Mutating a minibinder against spermine/spermidine acetyltransferase

The target is spermine/spermidine acetyltransferase: MTIELRDVTMENYFDVLNLDVKEYQKQFIATNAISLAEAYVYTKNGDFVAPLAVYDNDVIIGFVMIAYDKKIGISSGNYLLFRFMIDKNFQNQGYFKPIMDKVLDYVRTAPAGLSNKLWLSYEPENEQARFCYLSYGFKETGEISENEVVAIYDLTIEK

The starting binder: QQAEETPEAIAAAEEAIEALPGGATEAVIDGYRLVEVYDPDDPDPNYINALLYEYDEEKGRWVFVSIKRFPAEGAQ

Backbone model:
């Protein structure tokens, strides 16, 4: 297993669009087509957003999108894990933690500036996502943003 | 806002895991809610992972307490 985050390109964007989640997850997760359209619009607005294809070696397995902004009630000056999906055929194969490790590595390069925290949110009904993020080390803040539970990862915690 | 894991919460979680009907993923006992989840990075069939919630009457909602892990056989 060798996880890599790669740019979405002319060569791979169809592969990104063909990634799909399980049926029950579609109520919680935007399609990658919607996410790429958002990346375009936010970039045109002058915001930092990084849509990234997830590879295991040369096999595309997922998609992440990272922002640096105050979007959707999140405090300004922080990184957001705005989108995270693993293709249904690669779920439950030990990919969650290794991909999150690469997301943290990416954020720690400070592509949009230094920050102490990585933020995300999920619907309270998405218990599977809640388990995964809390087990990884995210902490719920008690804040609700647009009906979603807010959680943070403290980037200043020593490795 | 995470609620505190009290001895009562622990006891309710142990009762709730026993009360799950065959194939059910959720149980509610005495104002506690236990929801079965899957660990995608440690798929050990000998254990059950779950989220424990406590009902907060002032807020009118379930508040997260803790992550629980039970033996799959004889969960008590």
């Amino acid at each position: 297993m060798t996880i890599e985050l790669r740019d979405v390109t002319m060569e791979n964007y169809f592969d990104v669009l063909n990634l799909d989640v399980k049926e029950y997850q579609k109520q919680f997760i935007a399609t990658n087509a919607i996410s790429l359209a958002e990346a375009y619009v936010y970039t045109k607005n002058g915001d930092f957003v990084a849509p990234l294809a997830v590879y295991d070696n040369d096999v595309i397995i997922g998609f992440v999108m990272i922002a640096y902004d105050k979007k959707i009630g999140i405090s300004s000056g922080n990184y957001l894990l705005f989108r995270f999906m693993i293709d249904k055929n690669f779920q439950n194969q030990g990919y969650f933690k290794p991909i999150m490790d690469k997301v943290l590595d990416y954020v720690r390069t400070a592509p949009a500036g230094l920050s102490n925290k990585l933020w995300l949110s999920y619907e309270p009904e998405n218990e599977q996502a809640r388990f995964c993020y809390l087990s990884y080390g995210f902490k719920e803040t008690g804040e609700i943003s647009e009906n979603e539970v807010v959680a943070i990862y403290d980037l200043t915690i020593e490795k | 806002q995470q609620a505190e894991e009290t001895p009562e919460a622990i006891a309710a979680a142990e009762e709730a895991i026993e009360a799950l009907p065959g194939g059910a993923t959720e149980a509610v006992i005495d104002g506690y809610r236990l929801v079965e989840v899957y660990d995608p990075d440690d798929p050990d069939p000998n254990y059950i992972n779950a989220l424990l919630y406590e009902y907060d009457e002032e807020k009118g909602r379930w508040v997260f307490v803790s992550i629980k892990r039970f033996p799959a056989e004889g969960a008590q």

Every structure and every effect on binding described here is computed, and none has been measured.

The first round makes Y53R and I67V in the binder. Tyr53 touches the target's Glu127 and hydrogen-bonds to its Arg130, while Ile67 rests against its Phe131 and Leu134. Would this variant bind better or worse than the starting design? Far worse, by prediction, and no reliable pose emerges. Arginine may be repelled by Arg130 and valine may fall short of Phe131, but the two effects cannot be separated. The starting design remains the incumbent, the best so far.

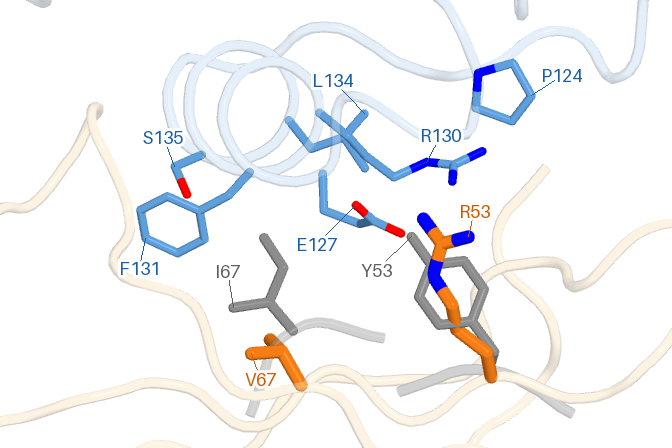
Y53R and I67V overlaid on the earlier pose near Glu127, Arg130, Phe131 and Leu134, with old side chains gray, new ones orange and target residues blue. The close-ups each come from a single predicted structure, whose polar contacts are dashed; a bond that most other predictions lack is treated as absent in the text.

Should we expect R33E with D41S to boost binding? The binder's Arg33 forms a salt bridge with the target's Glu127, and Asp41 hydrogen-bonds to the target backbone at Tyr95, Phe96 and Lys97. No, expect a steep decline. The complex cannot be modelled with confidence. Glutamate would face a like charge, and serine probably cannot replace a carboxylate at the start of a helix, where backbone NH groups need partners.

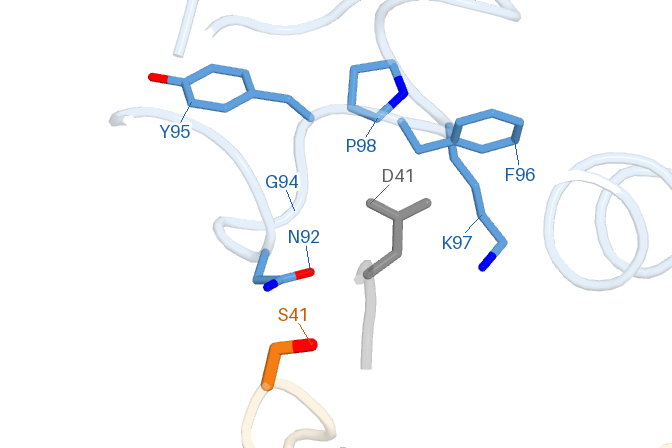
D41S overlaid on the earlier pose beside the target's Tyr95, Phe96 and Lys97.

The binder's loop residue Tyr38 touches the target's Asn92 and Gln128, with a backbone hydrogen bond to the latter, and Asp39 lies against the target's Phe131. Would Y38V with D39R help or hurt? The pair is predicted to hurt badly. With no dependable pose and two mutations at once, the cause stays open.

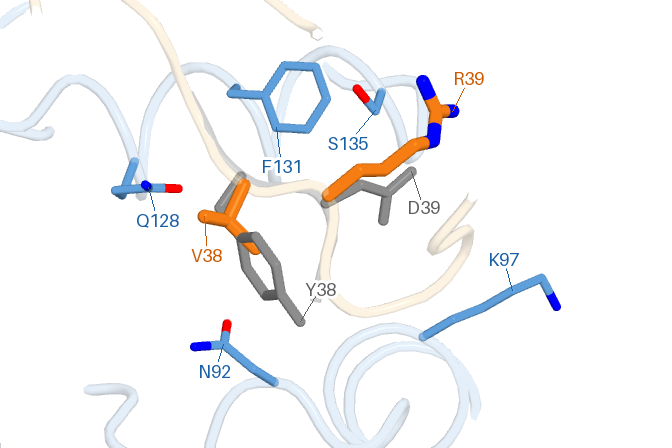
Y38V and D39R with the target's Asn92, Gln128 and Phe131.

How does F64S compare with the incumbent, whose Phe64 covers the target's Arg130 and Leu134? It probably underperforms. Its placement on the target is uncertain, but a small polar serine would plausibly leave the greasy side chain of Leu134 uncovered.

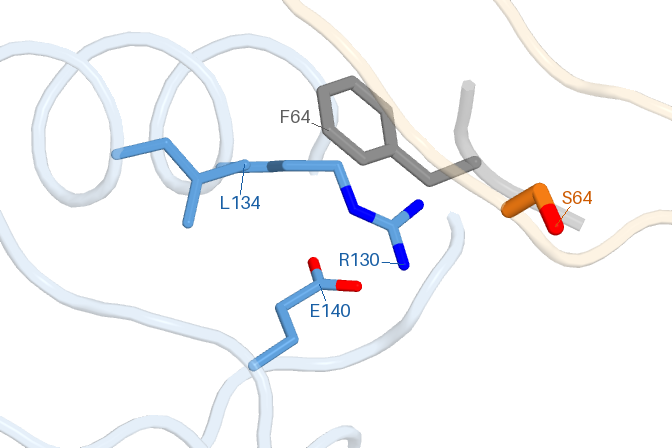
F64S overlaid on the earlier pose near the target's Arg130 and Leu134.

What does Y38I do to affinity, given that Tyr38 leans on the target's Asn92 and Gln128? It raises the predicted affinity, and the variant becomes the incumbent. Ile38 gives up that packing but keeps the backbone hydrogen bond to Gln128. The contacts do not explain the gain, though a compact, beta-branched residue may suit the loop's shape.

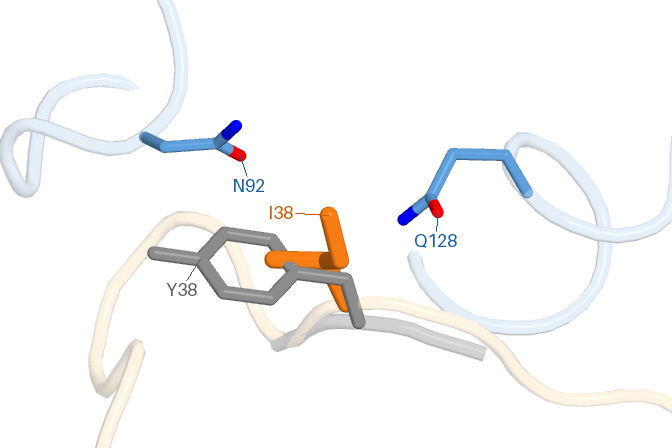
Y38I beside the target's Asn92 and Gln128.

Could D39S, at a binder residue that touches the target's Phe131, tighten the hold? No, the predicted hold is much looser. Ser39 still touches Phe131, and the binder's Pro40 now does too, so lost contact is not the explanation. Aspartate may help set the loop's conformation.

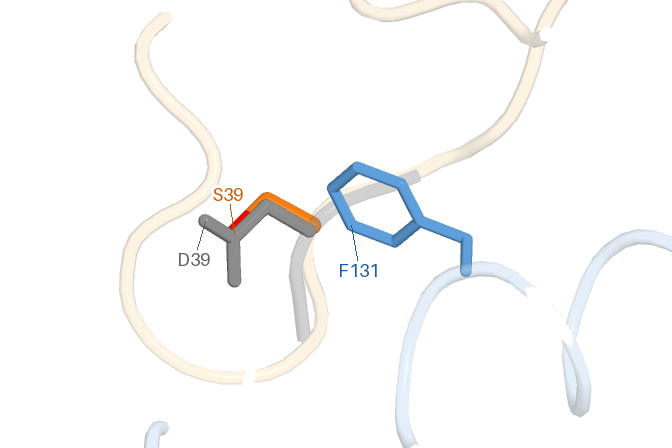
D39S next to the target's Phe131.

The incumbent's Ile67 sits against the target's Phe131. Would an I67A variant bind better or worse? Binding is predicted to drop sharply, and no trustworthy pose is found. A lone methyl group is probably too small to cover the aromatic ring.

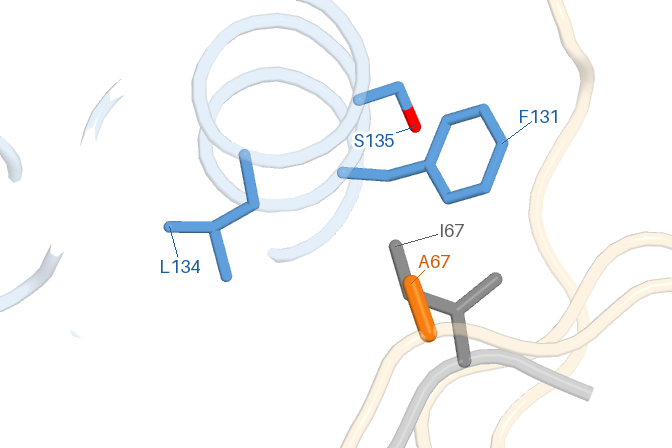
I67A facing the target's Phe131, Leu134 and Ser135.

Should we expect a boost from R33A, D39Y and D41Y together? The original residues pair with the target's Glu127, touch its Phe131 and hydrogen-bond to its backbone from Tyr95 to Lys97, respectively. No, expect a large decline. The model settles on no clear pose. Losing the salt bridge or the helix-capping carboxylate could be responsible, as could crowding by the tyrosines.

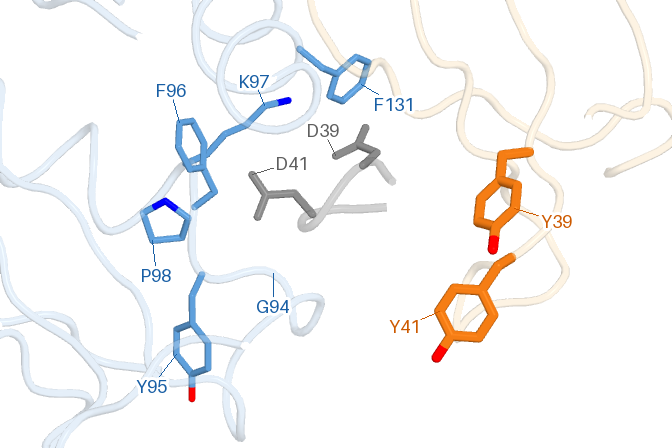
D41Y and D39Y overlaid on the earlier pose near the target's Tyr95, Phe96, Lys97 and Phe131.

The binder's Val37 nestles among the target's Glu127, Gln128 and Phe131, and Tyr53 meets its Glu127 and Arg130. Would V37Q with Y53K help or hurt? They are predicted to hurt greatly, leaving the binding mode unresolved. Glutamine may be too long and polar for valine's niche, and lysine would bring positive charge near Arg130.

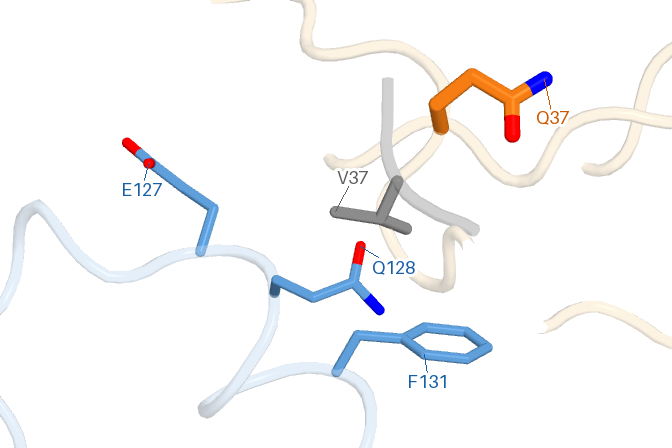
V37Q overlaid on the earlier pose among the target's Glu127, Gln128 and Phe131.

How does R33Y with F64R compare with the incumbent, where Arg33 pairs with the target's Glu127 and Phe64 covers its Arg130 and Leu134? It probably underperforms by a wide margin. No convincing complex is obtained. Tyrosine cannot form the salt bridge, and arginine would put a like charge by Arg130, so either could be at fault.

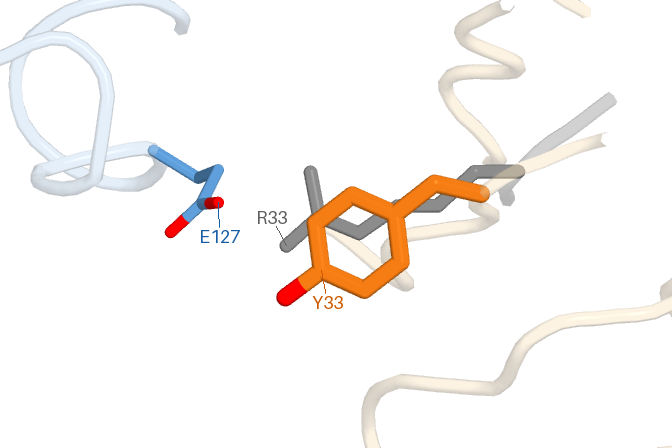
R33Y overlaid on the earlier pose opposite the target's Glu127.

What do A27E, I38Y and N46D do to affinity? The binder's Ala27 and Asn46 have no lasting target contact, while Ile38 hydrogen-bonds through its backbone to the target's Gln128. They lower the predicted affinity greatly. Tyr38 keeps that bond and regains its packing with Asn92 and Gln128, the new acidic residues stay clear of the target, and the pose shifts. The reversion undoes an earlier gain but may not account for the whole loss.

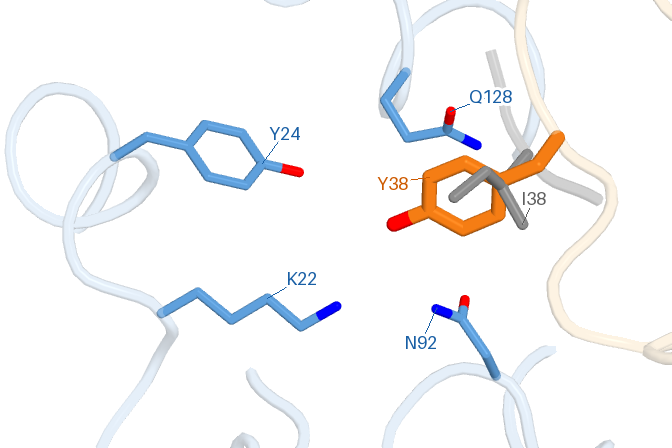
I38Y with the target's Lys22, Tyr24, Asn92 and Gln128.

The binder's Leu51 touches the target's Glu127, Arg130 and Phe131, Tyr53 meets the first two, and Phe64 covers Arg130 and Leu134. Could L51M, Y53W and F64E give a tighter hold? No, a far looser one is expected, with no credible pose. Tryptophan may crowd the target helix, or glutamate may sit poorly against Leu134.

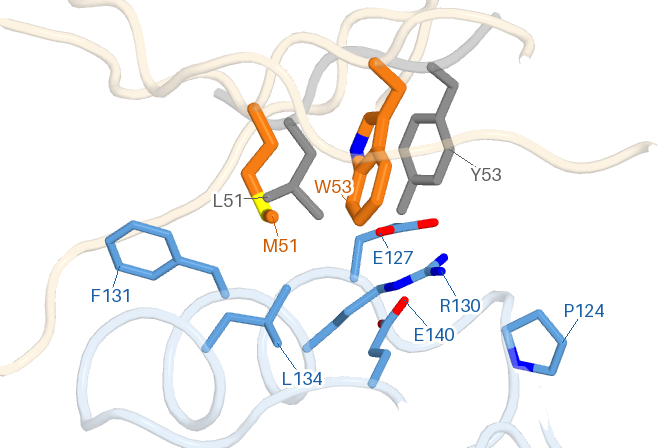
Y53W and L51M near the target's Glu127, Arg130 and Phe131.

Would I38L bind better or worse than the incumbent, whose Ile38 has a backbone hydrogen bond to the target's Gln128? Worse, by prediction. That bond disappears, Leu38 and Pro40 touch the target's Asn92, and Val37 and Pro40 lose contact with Gln128 and Phe96, respectively. Leucine is the same size as isoleucine, so moving the branch point seems enough to reposition the loop.

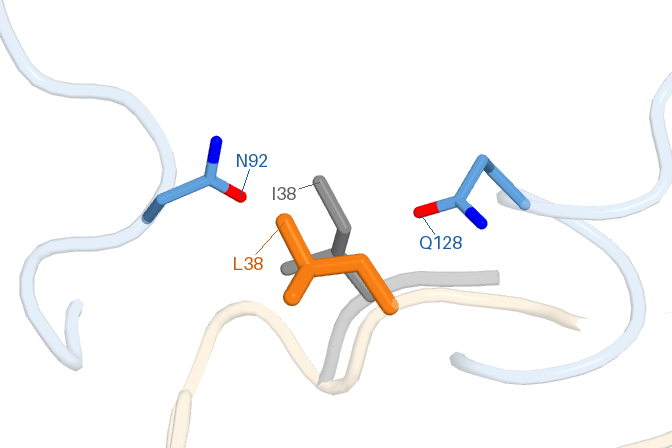
I38L beside the target's Asn92 and Gln128.

Should we expect Y53L to boost binding, when Tyr53 touches the target's Glu127 and hydrogen-bonds to its Arg130? Yes, a boost is predicted, and this variant becomes the incumbent. Leu53 only grazes Arg130. Elsewhere, the binder's Gln1 gains a backbone hydrogen bond with the target's Glu140, and its Arg61 hydrogen-bonds to the backbone of Gly142 and touches Ile144. A smaller, neutral side chain may let the binder settle toward this target loop.

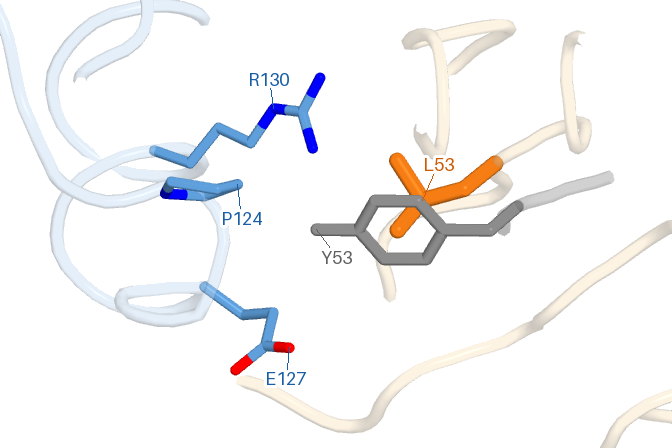
Y53L near the target's Pro124, Glu127 and Arg130.

Would I17R with I67M help or hurt? Ile17, in the binder's helix, makes no regular target contact, and Ile67 now touches the target's Phe131 and Ser135. They are predicted to help, and both are carried forward. Arg17 stays off the interface, and Met67 keeps the same partners. Flexible methionine may fit the ring better, but neither mutation can be credited alone.

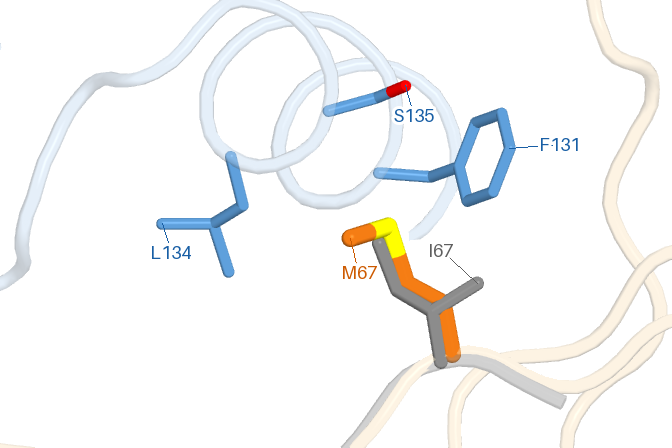
I67M against the target's Phe131, Leu134 and Ser135.

How does E54K, at a binder strand position with no steady target contact, compare with the incumbent? It probably matches it, so the mutation is not kept. Lys54 also stays out of reach of the target, which likely explains why the charge reversal matters so little.

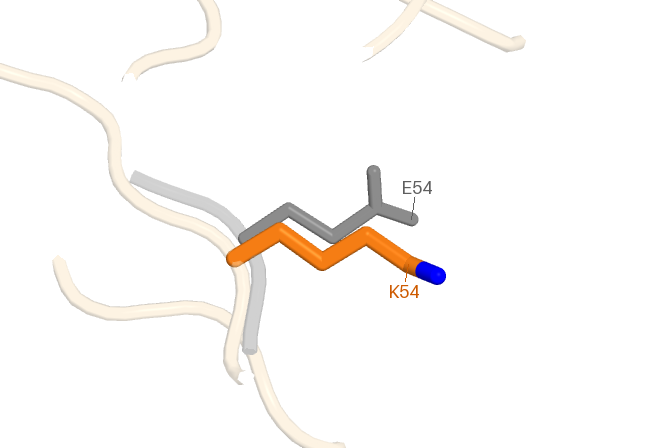
E54K, with no target residue close enough to be drawn.

What does I38K do to affinity, now that Ile38 touches the target's Asn92 as well as bonding to Gln128? It lowers the predicted affinity sharply. The backbone hydrogen bond survives, but both position 38 and the binder's Pro43 lose contact with Asn92. A long, charged, unbranched side chain probably supports the loop less well.

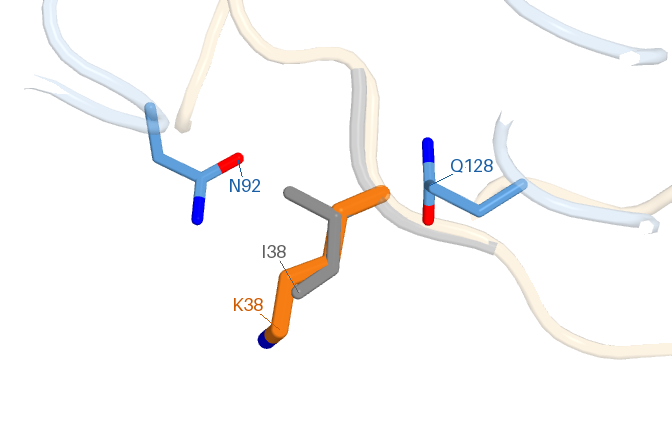
I38K beside the target's Asn92 and Gln128.

Could K59N, G60D and R69K, at binder positions that do not consistently touch the target, tighten the hold? Yes, a tighter hold is predicted, and all three are kept. The new residues remain out of contact, but the binder's Gln1 now rests against the target's Gly142. The effect may be indirect, perhaps through the turn leading into Arg61, and cannot be assigned to one mutation.

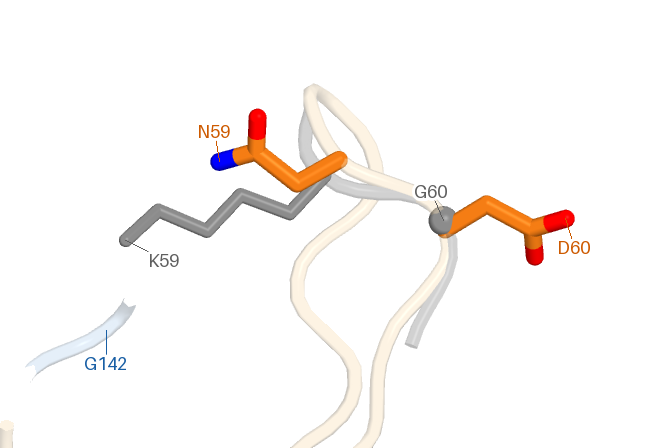
K59N and G60D near the target's Gly142.

This variant is the best overall. It carries I17R, Y38I, Y53L, K59N, G60D, I67M and R69K, has a confidently modelled interface and is predicted to bind far better than the start.

Its sequence: QQAEETPEAIAAAEEAREALPGGATEAVIDGYRLVEVIDPDDPDPNYINALLLEYDEENDRWVFVSMKKFPAEGAQ

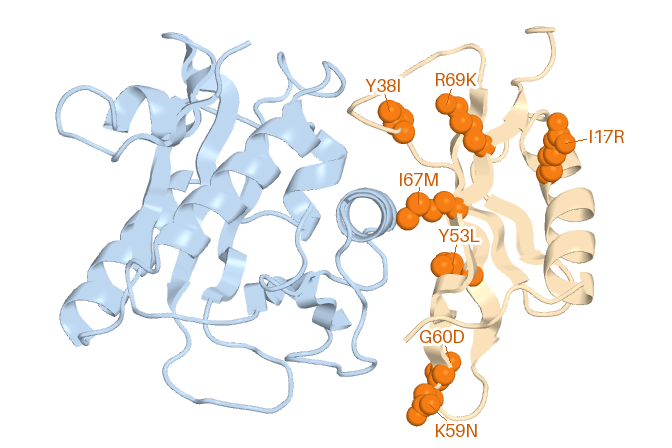
The final complex, with the target pale blue, the binder pale orange and side chains that differ from the start as orange spheres.

The predictions favor a binder that covers the target helix from Glu127 to Ser135 with nonpolar side chains. Val37, Leu51 and Met67 gather around the target's Phe131, and Phe64 covers its Leu134. Position 53 fares better with leucine than tyrosine, in a pose where the binder's Gln1 and Arg61 reach the target loop from Glu140 to Ile144.

They also favor a precisely shaped binder loop, with isoleucine at 38, aspartate at 39 and Pro40 bonding to the target backbone at Gly94. Asp41, capping the target helix at Tyr95, and Arg33, paired with Glu127, look worth keeping, although neither was changed alone.

The substitutions to avoid, by prediction, are small residues at 64 or 67, serine at 39, and leucine, lysine or tyrosine at 38. Positive charge near the target's Arg130 also looks unfavorable, though that evidence comes only from combined mutations.